Interviewer: What chemical problem does this site pose for a binder?

Designer: The target, a bAvd-like domain-containing protein from the Parcubacteria group, offers a mostly helical surface where oily and aromatic side chains lie beside charged ones. A nanobody has to cover the former without stranding the latter away from water or a partner. All the structures and binding outcomes here are computational estimates, and none has been measured.

Interviewer: The target sequence is: MWHGYRNDFPKSSRYTLGDKIDSTFIHILECLFIASYQSKTEKLPMIRVAVRKTDVLKFFLRVAWELRALDNRKYALLSEKTDELGRMIGGWKKGLESKTPAR

The starting nanobody is: QVQLVESGGGLVQPGGSLRLSCAASGFIFRDHIMSWVRQAPGEGFEWVSSIFENGITFDGDSAKGRFTTSRDDAKNTLYLQMSNLQPEDTGVYYCATLNFDRYYDPKVSWGQGTQVTVSS

Structure prediction before any mutation:
Amino acid sequence: MWHGYRNDFPKSSRYTLGDKIDSTFIHILECLFIASYQSKTEKLPMIRVAVRKTDVLKFFLRVAWELRALDNRKYALLSEKTDELGRMIGGWKKGLESKTPAR
Amino acid sequence: QVQLVESGGGLVQPGGSLRLSCAASGFIFRDHIMSWVRQAPGEGFEWVSSIFENGITFDGDSAKGRFTTSRDDAKNTLYLQMSNLQPEDTGVYYCATLNFDRYYDPKVSWGQGTQVTVSS
Repeated sequence: MWHGYRNDFPKSSRYTLGDKIDSTFIHILECLFIASYQSKTEKLPMIRVAVRKTDVLKFFLRVAWELRALDNRKYALLSEKTDELGRMIGGWKKGLESKTPAR
Repeated sequence: QVQLVESGGGLVQPGGSLRLSCAASGFIFRDHIMSWVRQAPGEGFEWVSSIFENGITFDGDSAKGRFTTSRDDAKNTLYLQMSNLQPEDTGVYYCATLNFDRYYDPKVSWGQGTQVTVSS
């Protein structure tokens, strides 16, 4: 809903990239939500998707910082949270790979 | 036991405002990402927004510019301030949280939802 509140402002890559960051994060949460209801064999494809989206999020955050759309403080905070998610997803993947499938 | 109880829904005219609340218990609220998710009649779930423990928010397309998500860690309460509501915003609004168990399996907890109806 940005166009209704930003009339007469030139669009910037910061604004468009912010939408990409938001949607990528939401999609990671969606993957984790769906995976919570899946069997083990169905969870593995969702893990793969979640890993890819985490990498995409890291990329968008870096680009936003390089374009000055994120200042150093916001970049550091968002990067730390993205790394935390990556560690949790990695632990999830490792746990699934080392145990017998649940029903 | 995790409990999430949504409130604040109701009937409102187009252009109106509502403030939803989600009272949380049974977990350390301040350490968790919280989300608002909605479901329109006959449709799937739509992610409205999420808020991190540090207060940073991520908004879905439907929420941008109209909805504000906040949290009060002292009251264990998640909020959604909705403005300029339209009939397309009609649905059941749920608050949800994601936990990882000791095997790092994701587990989602959510409440019963609160109905929001926007009609003239």

Numbering runs sequentially along each chain, without an antibody scheme. How do the two meet?

Designer: The binder's CDR2 lies against target Phe25, Leu78 and Lys81, while CDR3 reaches Leu32, Phe33, Met88 and Trp92. From the framework, Trp47 and Trp110 both meet target Phe33, and Lys64 forms salt bridges with target Asp19 and Asp22. This design is our first reference, meaning the best so far, from which each mutant is made and against which it is judged.

Interviewer: Take K107Y, in CDR3. What does the lysine touch, and how does the mutant fare?

Designer: Lys107 has no lasting contact with the target, yet predicted affinity is lower with tyrosine. The mutant cannot be placed reliably on the target, so contacts do not explain the loss.

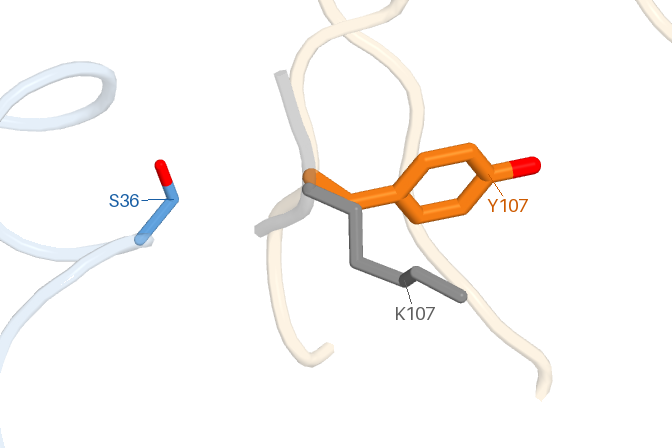
K107Y near target Ser36, with the old side chain gray, the new one orange and target residues blue. The close-ups each come from a single predicted structure, whose polar contacts are dashed; the text follows the consensus of the predictions, so the two can differ.

Interviewer: What about I56N, in CDR2?

Designer: Ile56 rests against target Leu78. Computed binding goes down sharply with asparagine, and the binding arrangement becomes uncertain. A polar amide is probably a poor partner for that leucine, since it gives up water without gaining a hydrogen bond from the side chain.

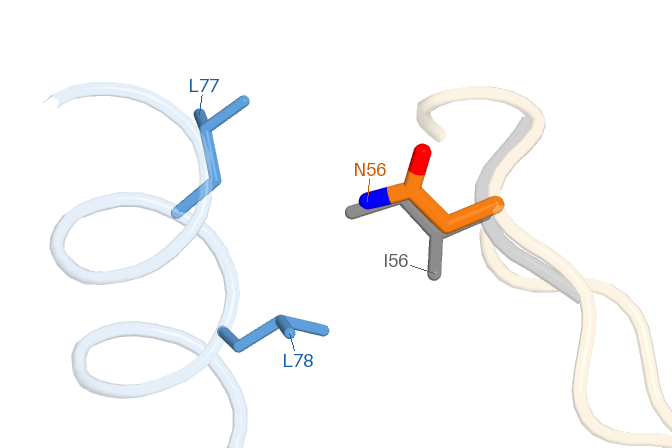
I56N laid onto the earlier design's pose, beside target Leu77 and Leu78.

Interviewer: And S50D, in the same loop?

Designer: Ser50 only grazes target Phe25, Ile26 and Leu29. Predicted affinity is essentially unchanged. Aspartate makes fuller contact with Leu29, but the cost of putting a charge among nonpolar groups may cancel that gain. Serine stays.

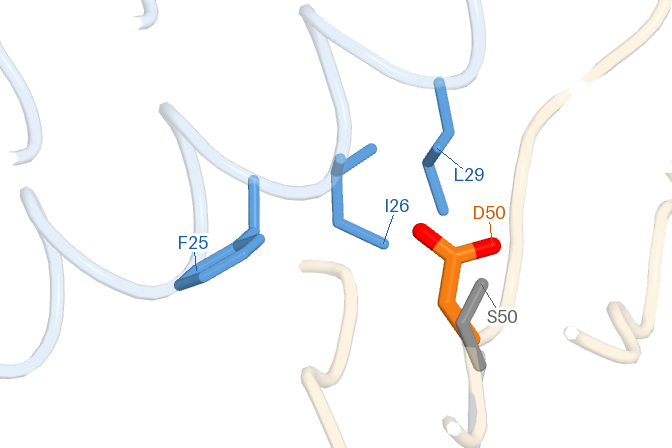
S50D beside target Phe25, Ile26 and Leu29.

Interviewer: F58Y adds a hydroxyl to a CDR2 ring. What surrounds it?

Designer: Phe58 sits against target Ile21, Asp22, Phe25 and Leu78. The mutant is a far poorer predicted binder. It has no dependable modelled placement, so I can only infer that the hydroxyl lacks room or a hydrogen-bonding partner.

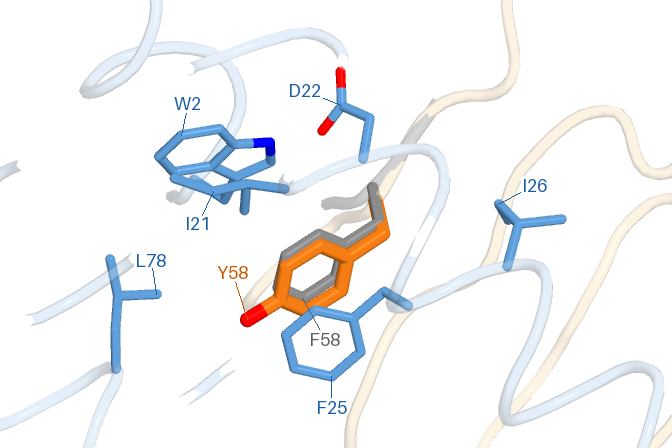
F58Y among target Ile21, Asp22, Phe25 and Leu78.

Interviewer: How about F52L, also in CDR2?

Designer: Phe52 leans on target Phe25 and Lys81. With leucine, predicted affinity is much higher, and this mutant becomes the reference. Leu52 touches the same residues, so a change of partners is not the explanation. A smaller, branched side chain may settle between them more comfortably.

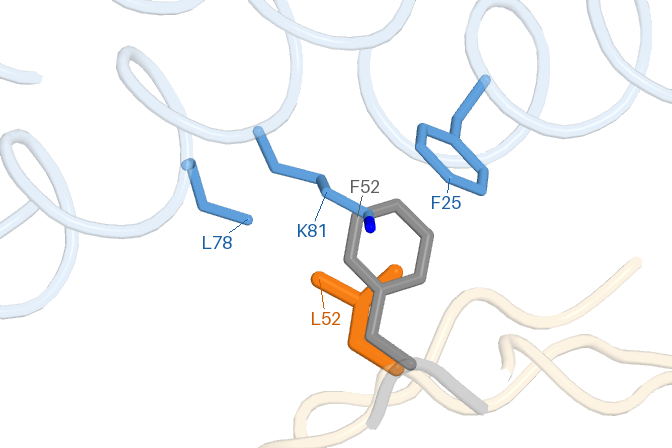
F52L with target Phe25, Leu78 and Lys81.

Interviewer: What happens with L98F, in CDR3?

Designer: Leu98 contacts target Leu32. Computed binding stays about level, so the reference keeps leucine. Phe98 spreads across target Leu29, Leu32 and Phe33, and binder Phe45 now reaches Phe33 too, but binder Asp105 loses its hydrogen bond to target Trp92. These changes plausibly offset each other.

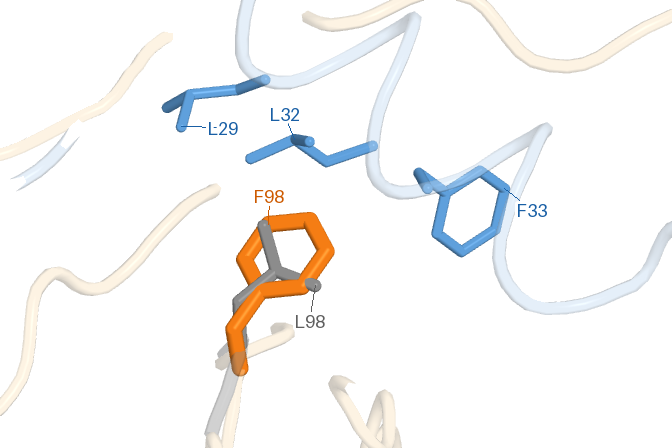
L98F beside target Leu29, Leu32 and Phe33.

Interviewer: And F58Y with Leu52 in place?

Designer: In this reference, Phe58 touches target Phe25, Ile26 and Leu78. Tyrosine is again expected to hurt badly, and again the complex is uncertain. The repeat suggests that the hydroxyl is the trouble, whether position 52 holds phenylalanine or leucine.

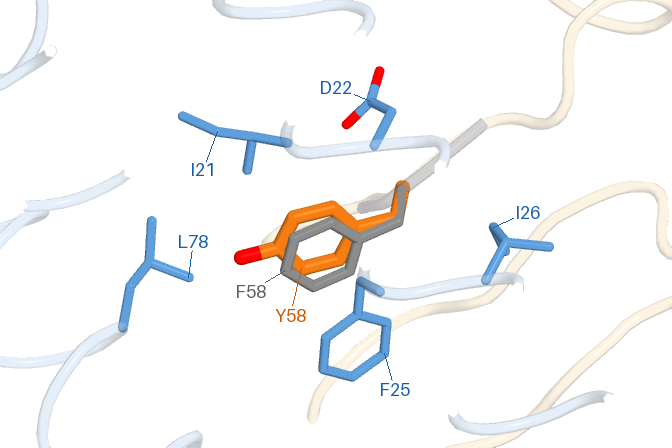
F58Y laid onto the earlier design's pose, near target Phe25, Ile26 and Leu78.

Interviewer: F58M puts a flexible, nonpolar chain there. What follows?

Designer: It replaces the same ring against target Phe25, Ile26 and Leu78, and predicted affinity is lower. Met58 keeps Phe25 and Ile26 and adds Asp22, but no longer reaches Leu78. It probably preserves the oily character without reproducing the ring's flat, rigid shape.

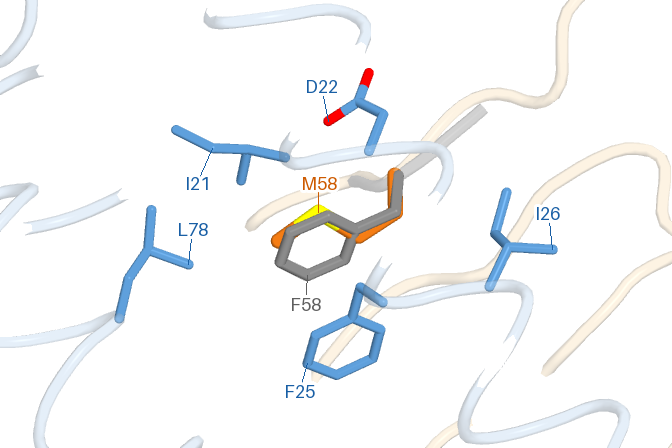
F58M among target Asp22, Phe25, Ile26 and Leu78.

Interviewer: Over in CDR1, what does I33A do?

Designer: Binder Ile33 lies against target Lys81. Computed binding goes down with alanine, which makes no persistent target contact. A methyl group is likely too short to cover the hydrocarbon part of that lysine.

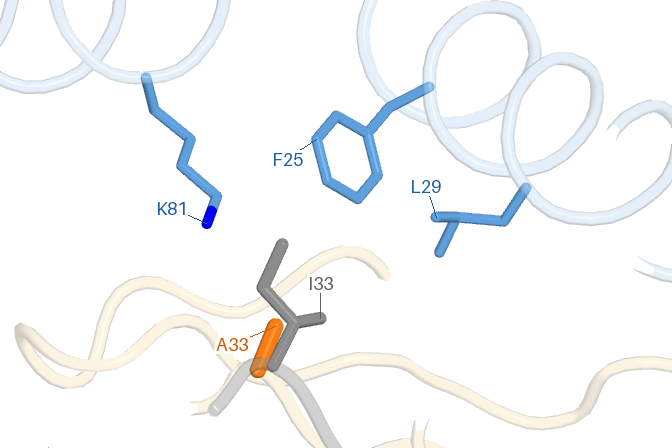
I33A near target Phe25, Leu29 and Lys81.

Interviewer: What about L52F together with E53Q?

Designer: In CDR2, Leu52 touches target Phe25 and Lys81, and Glu53 forms a salt bridge with that lysine. The pair gives a much poorer predicted binder. Phe52 keeps both partners and adds target Leu29, while Gln53 only brushes Lys81. Undoing F52L could account for much of the drop, so the cost of losing the salt bridge cannot be separated out.

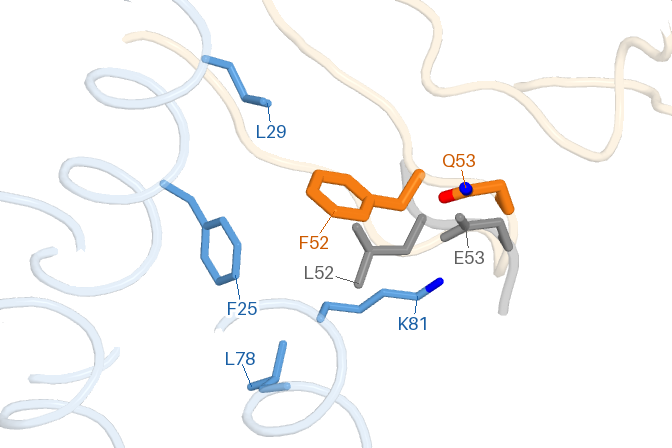
L52F and E53Q with target Phe25, Leu29, Leu78 and Lys81.

Interviewer: D105E lengthens an acidic side chain in CDR3. How does that fare?

Designer: Asp105 hydrogen-bonds to target Trp92. The mutation is expected to help, and it joins Leu52 in the reference. Glu105 lies against the tryptophan instead of making that bond. Its extra methylene may allow a more relaxed contact, though the reason is not obvious.

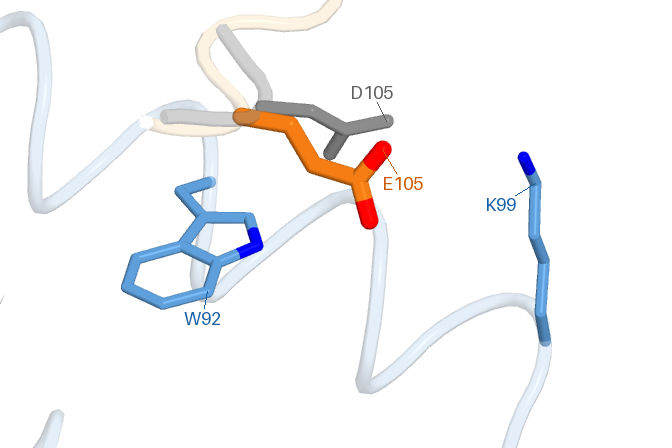
D105E near target Trp92 and Lys99.

Interviewer: And S35R, in CDR1?

Designer: Ser35 makes only faint contact with target Leu29. Predicted affinity is far lower with arginine, and no trustworthy arrangement emerges. A long, charged side chain probably finds neither space nor a countercharge beside that leucine.

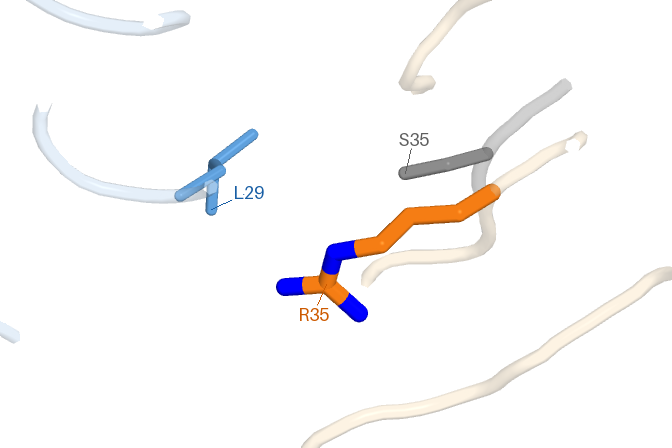
S35R beside target Leu29.

Interviewer: What comes of I56G with T57S?

Designer: In CDR2, Ile56 contacts target Leu78, while Thr57 just skims target Asp22. Computed binding goes down. Gly56 has no stable contact, and Ser57 still skims Asp22. Losing the nonpolar contact with Leu78 would fit the I56N result, but a looser backbone or the serine could also contribute.

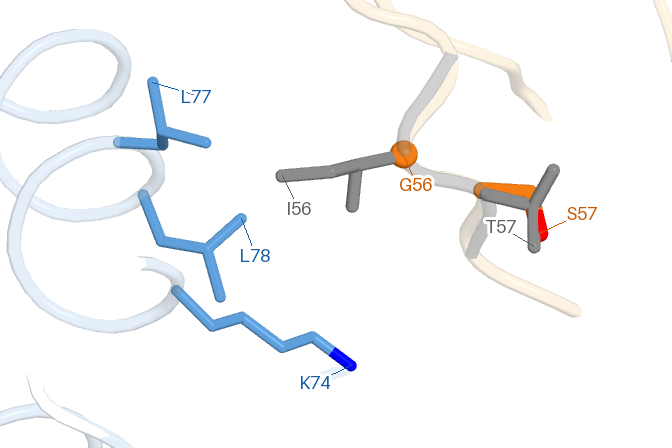
I56G and T57S near target Lys74, Leu77 and Leu78.

Interviewer: How about L98F with P106F, both in CDR3?

Designer: Here Leu98 touches target Leu32 and Phe33, and Pro106 touches target Trp92. Predicted affinity is higher, and both mutations enter the reference. Phe98 meets Leu29 and Phe33, while Phe106 spans Leu32, Phe33, Ser36 and Trp92.

Their neighbours adjust as well. Binder Trp47 gains target Leu29, and binder Phe100 gains target Ile89 and Trp92. Binder Tyr104 and Glu105 lose contact with Trp92, as does binder Ile33 with target Lys81. The new rings seem to cover the nonpolar surface more continuously. L98F alone is neutral in an earlier reference, which points toward Phe106 or the combination, but P106F never appears alone.

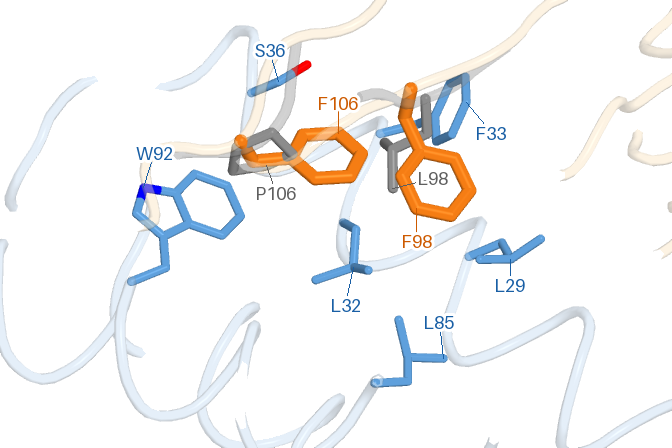
L98F and P106F among target Leu29, Leu32, Phe33, Ser36 and Trp92.

Interviewer: What does F58S do in that design?

Designer: Phe58 now rests on target Ile21, Asp22, Phe25 and Ile26. With serine, computed binding goes down steeply. Ser58 hydrogen-bonds to Asp22 and still touches Phe25 and Ile26, but loses Ile21. The new bond apparently cannot repay the loss of the ring's broad nonpolar surface.

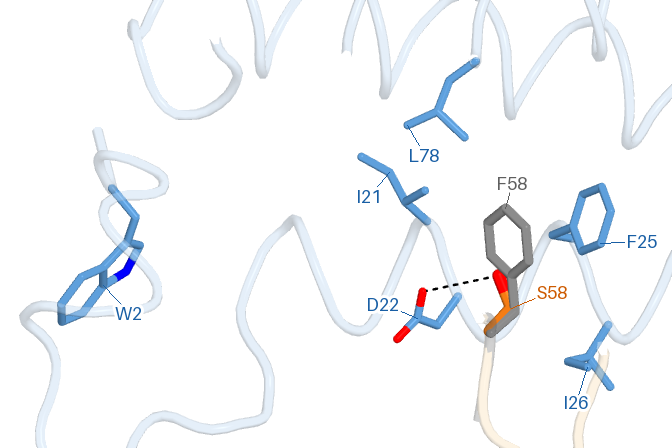
F58S among target Ile21, Asp22, Phe25 and Ile26.

Interviewer: And E53R with F58W?

Designer: Glu53 pairs with target Lys81, and Phe58 covers target Ile21, Asp22, Phe25 and Ile26. This mutant is a far poorer predicted binder. Arg53 finds a salt bridge with target Glu84 but brings positive charge close to Lys81. Trp58 trades Ile26 for target Leu78. Binder Ser50 gains contact with Phe25 as Leu52 loses it, and binder Phe106 leaves target Ser36. Charge repulsion, an oversized ring or both could be responsible.

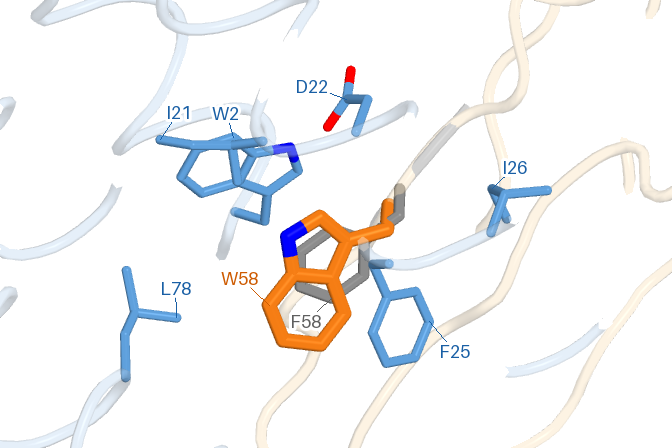
F58W among target Ile21, Asp22, Phe25, Ile26 and Leu78.

Interviewer: Which design comes out best overall?

Designer: The one carrying F52L, L98F, D105E and P106F, whose predicted affinity is much higher than the starting design's and whose interface is modelled with confidence. Its sequence is: QVQLVESGGGLVQPGGSLRLSCAASGFIFRDHIMSWVRQAPGEGFEWVSSILENGITFDGDSAKGRFTTSRDDAKNTLYLQMSNLQPEDTGVYYCATFNFDRYYEFKVSWGQGTQVTVSS

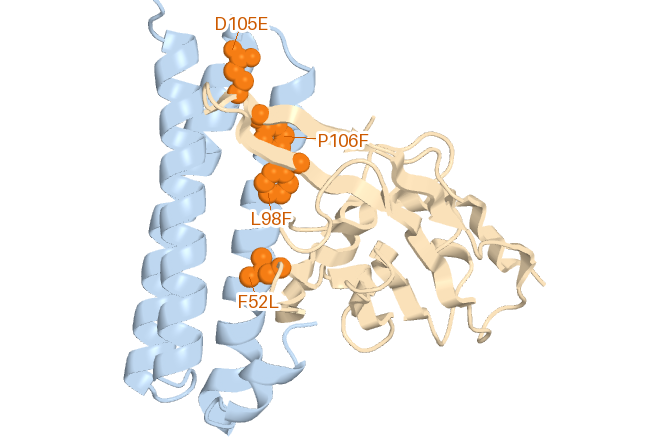
The whole final complex, with the target pale blue, the binder pale orange and side chains that differ from the start as orange spheres.

Interviewer: So what does this target want from a binder?

Designer: The predictions favor well-fitted nonpolar side chains, with complementary charges alongside. In CDR2, that means leucine over phenylalanine at 52, isoleucine at 56 against target Leu78, and phenylalanine at 58 against target Phe25 and its neighbours. In CDR3, they favor phenylalanines at 98 and 106 together, covering the surface from target Leu29 and Phe33 across to Trp92. Glutamate is preferred to aspartate at 105, although its Trp92 contact does not survive the later changes.

The best model also keeps Glu53 opposite target Lys81, Lys64 opposite target Asp19 and Asp22, and the aromatic contacts of binder Trp47, Phe100, Tyr104 and Trp110, though no mutant isolates their contributions.

The predictions argue against a polar residue at 56, a hydroxyl or loss of the ring at 58, trimming Ile33, arginine at 35 and tyrosine at 107. Extra contacts alone do not guarantee higher predicted affinity, because a side chain's shape and polarity also have to suit the surface it covers.